# Minibinder mutations at the surface of a FAS1-like dehydratase domain

The target was the FAS1-like dehydratase domain-containing protein from Candidatus Lokiarchaeota archaeon.

Target sequence: MKMDPEEIKKNAEFLINRVSGMEIPGSVRFRCKYKHMVRFAKCFGIEDPKYVGPEESEIIACPAFANAFSAKLYVNMATISFEQDGKKRGFLLDYKKLLHAANEYDWEGCVKIKPGDVLTINGEIGNLWVNEKMRLFGEIFQTVKNQNGELVCKVKSIATIAPGGY

Starting binder sequence: DEEFLKDLLRALMRKRLAEVKTSKEADEAFDKVMKTAKKEGASKKTQKGVEKARKEFKQLLKKEGPESALSMLMFNL

Structure prediction before any mutation:
Amino acid sequence: MKMDPEEIKKNAEFLINRVSGMEIPGSVRFRCKYKHMVRFAKCFGIEDPKYVGPEESEIIACPAFANAFSAKLYVNMATISFEQDGKKRGFLLDYKKLLHAANEYDWEGCVKIKPGDVLTINGEIGNLWVNEKMRLFGEIFQTVKNQNGELVCKVKSIATIAPGGY
Amino acid sequence: DEEFLKDLLRALMRKRLAEVKTSKEADEAFDKVMKTAKKEGASKKTQKGVEKARKEFKQLLKKEGPESALSMLMFNL
């Protein structure tokens, strides 16, 4: 650990205060093409006709298909910058200290993804906190809606950054 | 079409590498990802991107461990 413990505490406080509850700027758009949906399912070993056809009008996306579009928001987050003490910084000082837990998908009350749907994904950061070892934790939420404004899924993940990485 | 194939391969990499703990296991998993990439007609540039992901994953696996290496896959391709 080369970073001064006081600097780590300062950065944690800054990020907690600046970033908690923040809407992630920019939307992600994702078009759900029939051929892509079938291709994805087959590459993941899924053969159920509900997901692979042959009738385009009769299929829906397999649940794993959410992994194709949910990662795009995290790429957008990496481009965001903030000003701290007159200096530009991102979320991370050292990307090697990042851990990202698997996504939790919530499908309750949501409509299915059909061929031709255009998804809009918006993100929000939830609570940030540190543990006793000064590991920084952050909640990341995604809300996914189709072209009619109907909810398709909600995504939650937790990312953590070891001290010295923020 | 190529953009979607990148999304697919990114998801596939995270799935196949989720349990990998050794460099040998990483190479086996990436070999399978490359086989899929070629079968699905991924461009040479995308194939090079998968090979870059392999190199970076193995470096992080050695230096930071499997969880860090897995976490960084989302930034590839």

All structures and changes in binding were computed by a model, and none was measured.

## Helix 4 and its neighbours

Round 1 introduced p.Leu60Val, p.Leu70Ala and p.Met74Phe into the binder, and the calculation favored the combination. Binder Phe74, in helix 4, lay against target Tyr74 and His100 as the methionine had, and neighbouring Phe75 now reached target Tyr74 too. A phenyl ring may suit this aromatic patch better than a flexible chain, although it was not tested alone. Binder Val60 only grazed target Lys96, where leucine had rested, and position 70 had no steady contact either way. All three mutations were carried forward.

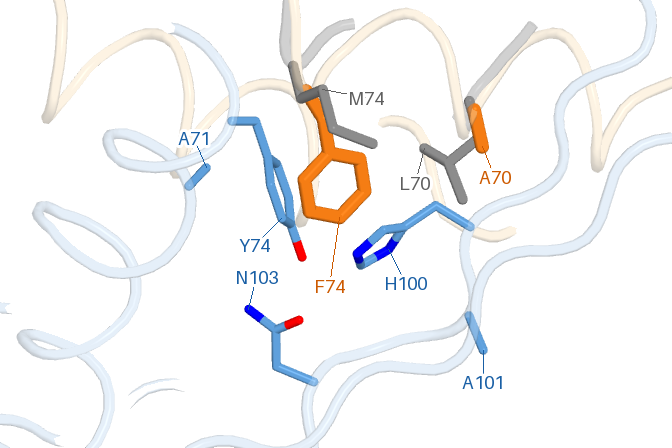
The sites of p.Met74Phe and p.Leu70Ala with target Tyr74 and His100, showing old side chains in gray, new ones in orange and target residues in blue. In every panel, a dashed line is a polar contact in that particular model; some don't hold up in repeat predictions, and the text doesn't count them.

## Helix 1 and the target's helical face

Round 2 paired p.Leu12Ile with p.Glu64Asp and was predicted to be harmful. Binder Ile12 still met target Phe44, but Asp64 lost the glutamate's contact with target Lys96, plausibly because it is shorter. Binder Phe74 also parted from target Tyr74. The round 1 design remained the best design so far.

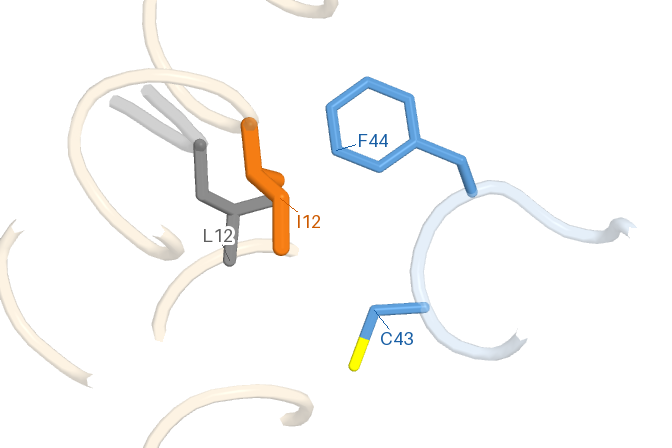
Binder p.Leu12Ile beside target Cys43 and Phe44.

In round 3, p.Phe4Val, p.Leu12Tyr and p.Glu67Asp made binding much less likely, by the model. Binder Phe4 had nestled among target Phe30, His36, Phe40 and Phe65, whereas valine reached only His36. Binder Tyr12 touched target Cys43 as well as Phe44, Asp67 lost the glutamate's contact with target Leu99, and the binder shifted. Removing a ring from an aromatic cluster was one likely cost, and the mutations were dropped.

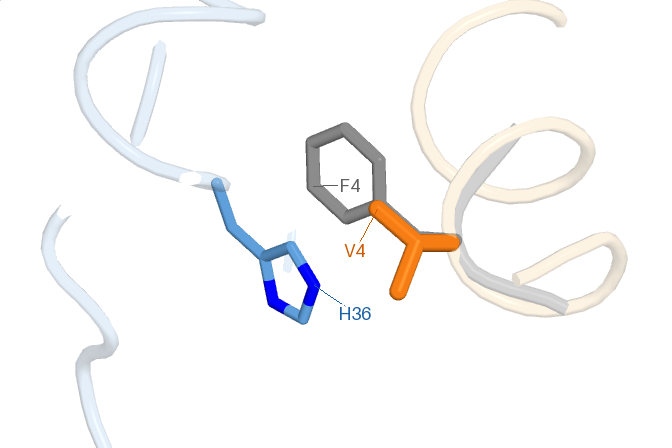
Binder p.Phe4Val near target His36, with the old binder laid onto the new pose.

Round 4 tested p.Asp1Tyr and p.Asp7Asn, which the calculation strongly disfavored. The binder's aspartates had formed salt bridges with target Lys35 and Lys72, respectively. In a shifted pose, binder Tyr1 hydrogen-bonded to target Arg39, and Asn7 to the backbone of target Ala68. Neutral groups may have been poor substitutes for acids on this basic surface. Neither was kept.

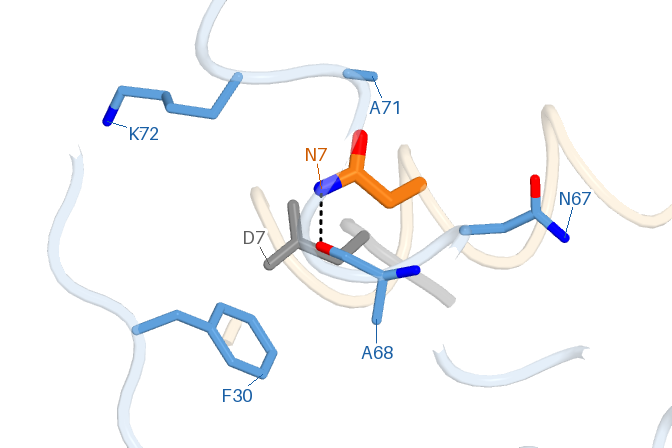
Binder p.Asp7Asn with target Asn67, Ala68 and Lys72.

## Helix 4 at the target strand

Round 5 combined p.Ser71Thr with p.Phe74Tyr and was predicted to be very harmful. Binder Ser71 had hydrogen-bonded to the backbone of target His100, while Thr71 made a backbone-to-backbone bond there. The binder's new tyrosine left target Tyr74 and only brushed target Ala71 and His100. An added methyl or hydroxyl may have been hard to accommodate, and both mutations were discarded.

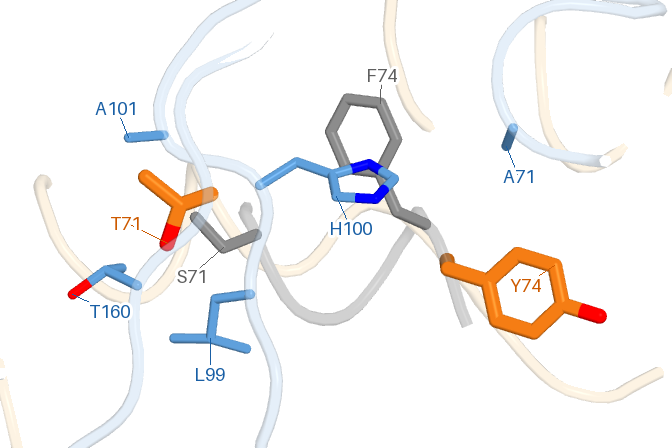
Binder p.Ser71Thr and p.Phe74Tyr near target Ala71, Leu99 and His100, with the old binder superimposed on the new pose.

Round 6 brought p.Ser71Ala and p.Phe74Met, a pair heavily disfavored by the calculation. The binder moved, taking Ala71 from the serine's site at target Leu99 and His100 to target Ala101 and Phe137, and binder Met74 had no lasting contact. Since methionine had made contacts in the starting design, losing the serine hydroxyl may have contributed. The round 1 design stood.

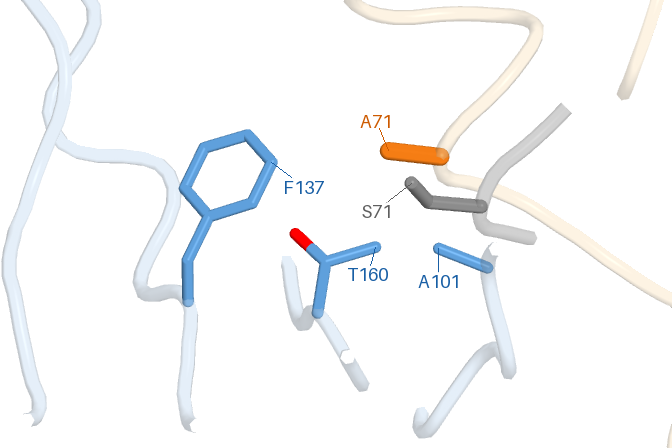
Binder p.Ser71Ala with target Ala101, Phe137 and Thr160, the old binder overlaid on the new pose.

## The helical face and the strand together

In round 7, p.Leu8Ala and p.Met72Arg made the design more likely to bind, by the model. Binder Ala8 kept the leucine's contacts with target Arg39, Phe40 and Cys43, suggesting that bulk was unnecessary there. Binder Arg72 traded the methionine's contact with target Tyr95 for one with Lys96, including a hydrogen bond to its backbone. Elsewhere, binder Asp1 switched its salt bridge from target Lys35 to Arg39, and Phe4 left target Phe30 for Lys33 and Lys35. Either mutation could explain the gain, and both entered the best design so far.

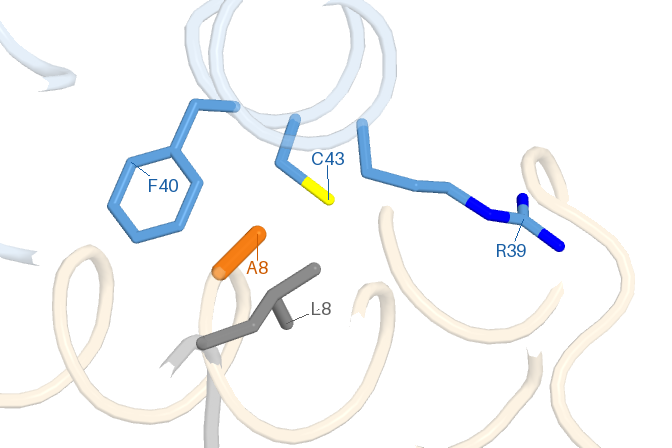
Binder p.Leu8Ala facing target Arg39, Phe40 and Cys43.

Round 8 applied p.Leu5Phe, p.Ala8Tyr and p.Ser71Thr, and the calculation strongly disfavored them. The model could not place the binder reliably, so no new contacts could be read. Binder Leu5 and Ala8 had both rested against target Arg39, where large rings may have caused crowding. Thr71 had also featured in the poor result of round 5. The set was dropped.

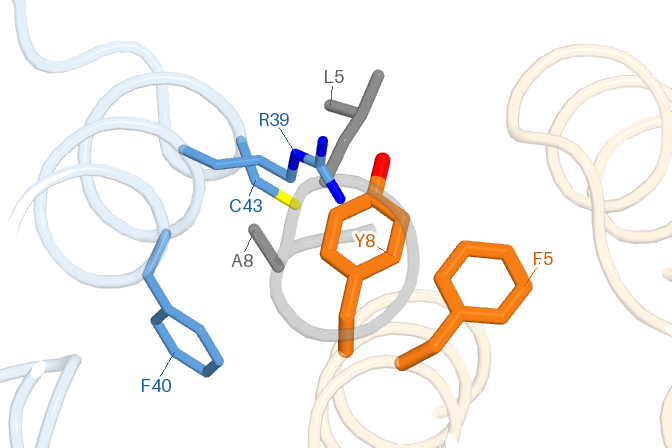
Binder p.Ala8Tyr and p.Leu5Phe with target Arg39, Phe40 and Cys43.

The round 9 mutations, p.Glu40Arg and p.Ser71Lys, were predicted to do great harm. Binder Arg40, in helix 2, stayed beside target Lys42 but lost the backbone hydrogen bond to target Arg39. Binder Lys71 gave up the serine's contact with target Leu99 and bonded to His100 through its own backbone. Positive charge near target Arg39 and Lys42 was a plausible liability, and neither mutation was retained.

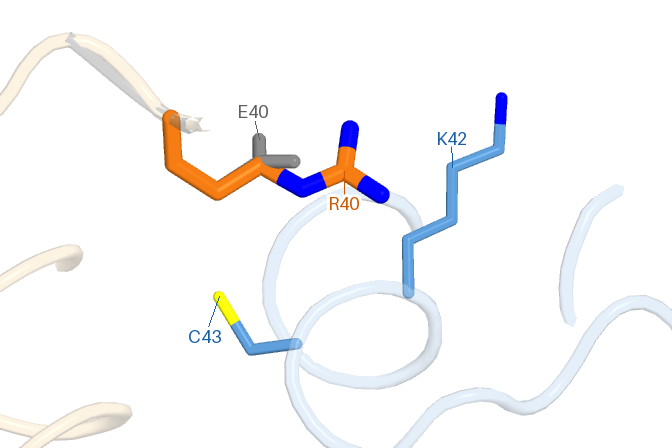
Binder p.Glu40Arg near target Lys42 and Cys43, with the old binder laid onto the new pose.

Round 10 tried p.Leu5Ile, p.Asp7Glu and p.Glu40Gln, leaving the design far less likely to bind, by the model. Binder Ile5 still met target Arg39, Glu7 still hydrogen-bonded to target His36, and Gln40 even added a hydrogen bond to target Arg39. Some contacts disappeared elsewhere, including binder Phe75 with target His100, but the contacts did not explain so large a decline. The round 7 design was kept.

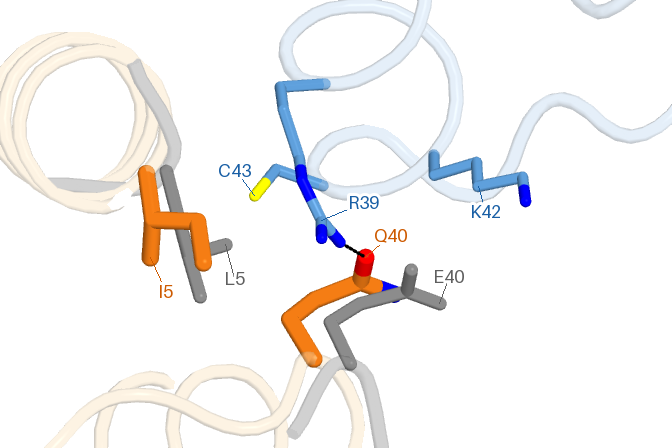
Binder p.Glu40Gln and p.Leu5Ile with target Arg39, Lys42 and Cys43.

## The hydrophobic patches and their charged rims

Round 11 comprised p.Ala11Val, p.Ser68His and p.Phe75Ser and was heavily disfavored by the calculation. Binder Phe75 had lain against target Tyr74, Leu98 and His100, while serine held no steady contact. Binder Val11 kept the alanine's partners, target Phe40, Phe44 and Asn67, and position 68 remained marginal. The missing ring seemed the likeliest cause, though crowding by valine was possible. None was carried forward.

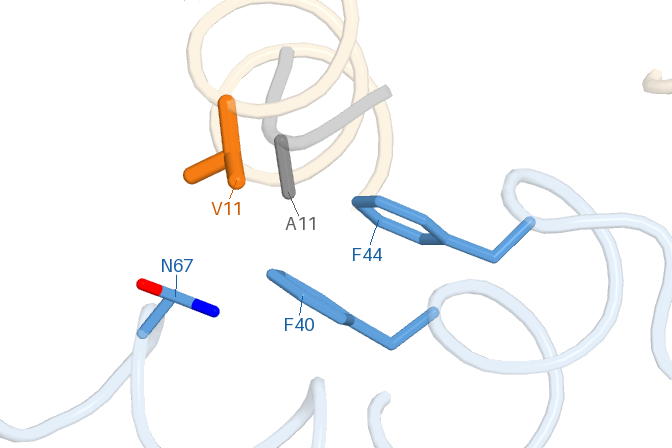
Binder p.Ala11Val among target Phe40, Phe44 and Asn67.

In round 12, p.Leu12Glu, p.Glu67Arg and p.Phe75Leu were predicted to be very harmful. No dependable arrangement of the complex emerged. Judging from the old contacts, the mutations put a charge against target Phe44, reversed the charge that had paired with target Arg135, and removed a ring beside target Tyr74. Any of these could have mattered, and all were discarded.

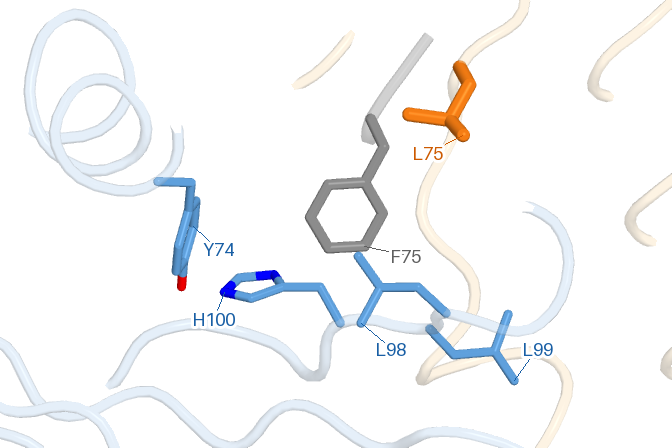
Binder p.Phe75Leu with target Tyr74, Leu98 and His100.

Round 13 joined p.Asp1Leu to p.Glu40Asn, and the calculation disfavored the pair. Binder Leu1 merely skimmed target Arg39, where aspartate had formed a salt bridge. Binder Asn40 kept its backbone hydrogen bond to that arginine but no longer touched target Lys42, and binder Glu67 lost target Leu99 and Arg135. Weaker charge pairing was a reasonable explanation. The best design so far was unchanged.

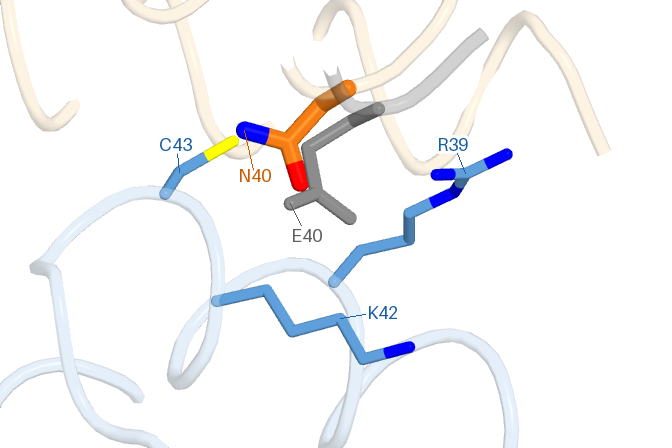
Binder p.Glu40Asn beside target Arg39, Lys42 and Cys43.

With p.Asp1Ser, p.Ala8Glu and p.Leu12Met, the round 14 design was much less likely to bind, by the model. Its position on the target was too uncertain to interpret. Glutamate may have been too large and polar for the alanine's site against target Phe40 and Cys43, and serine could not supply a salt bridge to target Arg39. These mutations were set aside.

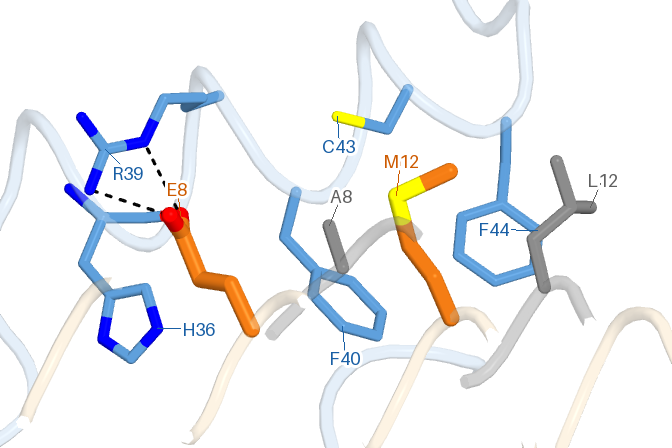
Binder p.Ala8Glu and p.Leu12Met with target Arg39, Phe40, Cys43 and Phe44.

Round 15 introduced p.Lys15Trp, p.Thr36Leu and p.Arg72Asp, which the calculation strongly disfavored. Binder Trp15 and Leu36 kept the existing contacts with target Phe44 and Cys43, respectively. Binder Asp72 lost the backbone bond to target Lys96 and met Leu99 instead, while the binder shifted and its Asp1 separated from target Arg39. Either the added bulk or the lost arginine could have displaced it. The mutations were not kept.

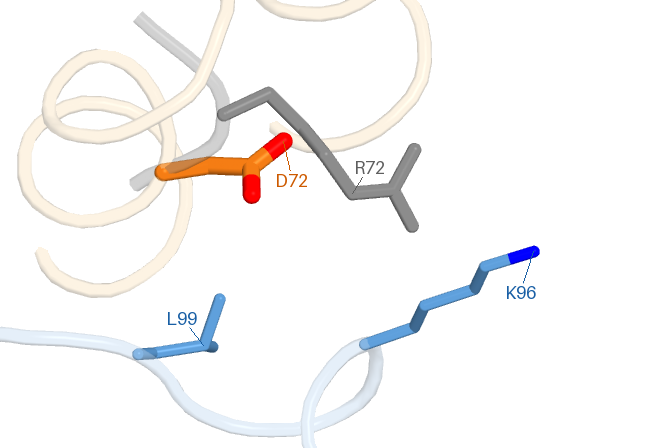
Binder p.Arg72Asp with target Lys96 and Leu99.

## The whole interface

The best design overall came from round 7 and carried p.Leu8Ala, p.Leu60Val, p.Leu70Ala, p.Met72Arg and p.Met74Phe. The calculation strongly favored it over the start and predicted its interface with confidence.

Final binder sequence: DEEFLKDALRALMRKRLAEVKTSKEADEAFDKVMKTAKKEGASKKTQKGVEKARKEFKQVLKKEGPESAASRLFFNL

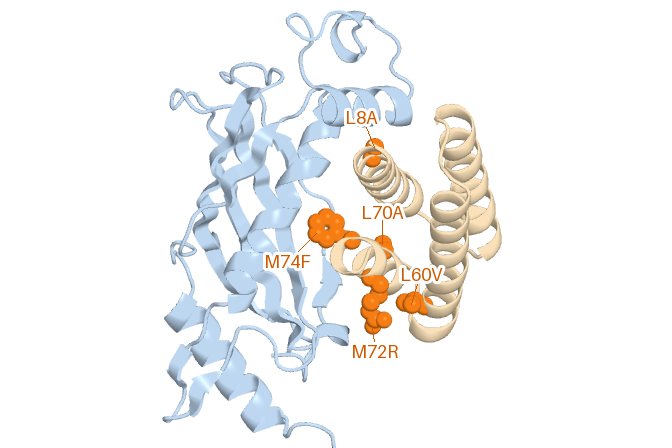
The whole final complex, with the target in pale blue, the binder in pale orange and side chains that differ from the start as orange spheres.

Because every round changed several residues, the preferences at single positions remained inferences. Against target Phe40, Cys43 and Phe44, the predictions favored small side chains at binder positions 8 and 11 and leucine at 12, with phenylalanine at 4 near target His36. They also favored acids at binder positions 1, 7 and 40, along the rim formed by target His36, Arg39 and Lys42.

On the strand side, the predictions favored phenylalanines at binder positions 74 and 75 against target Tyr74 and His100. Polar support came from binder Ser71 and Arg72, which bonded to the target backbone, and from binder Glu67, which paired with target Arg135.

The predictions disfavored designs that put a large ring or a charge at binder position 8, removed the interface phenylalanines, replaced Ser71, or neutralized or reversed the interface acids. Even combinations of conservative swaps were predicted to be harmful, so side-chain length and shape appeared to matter alongside charge.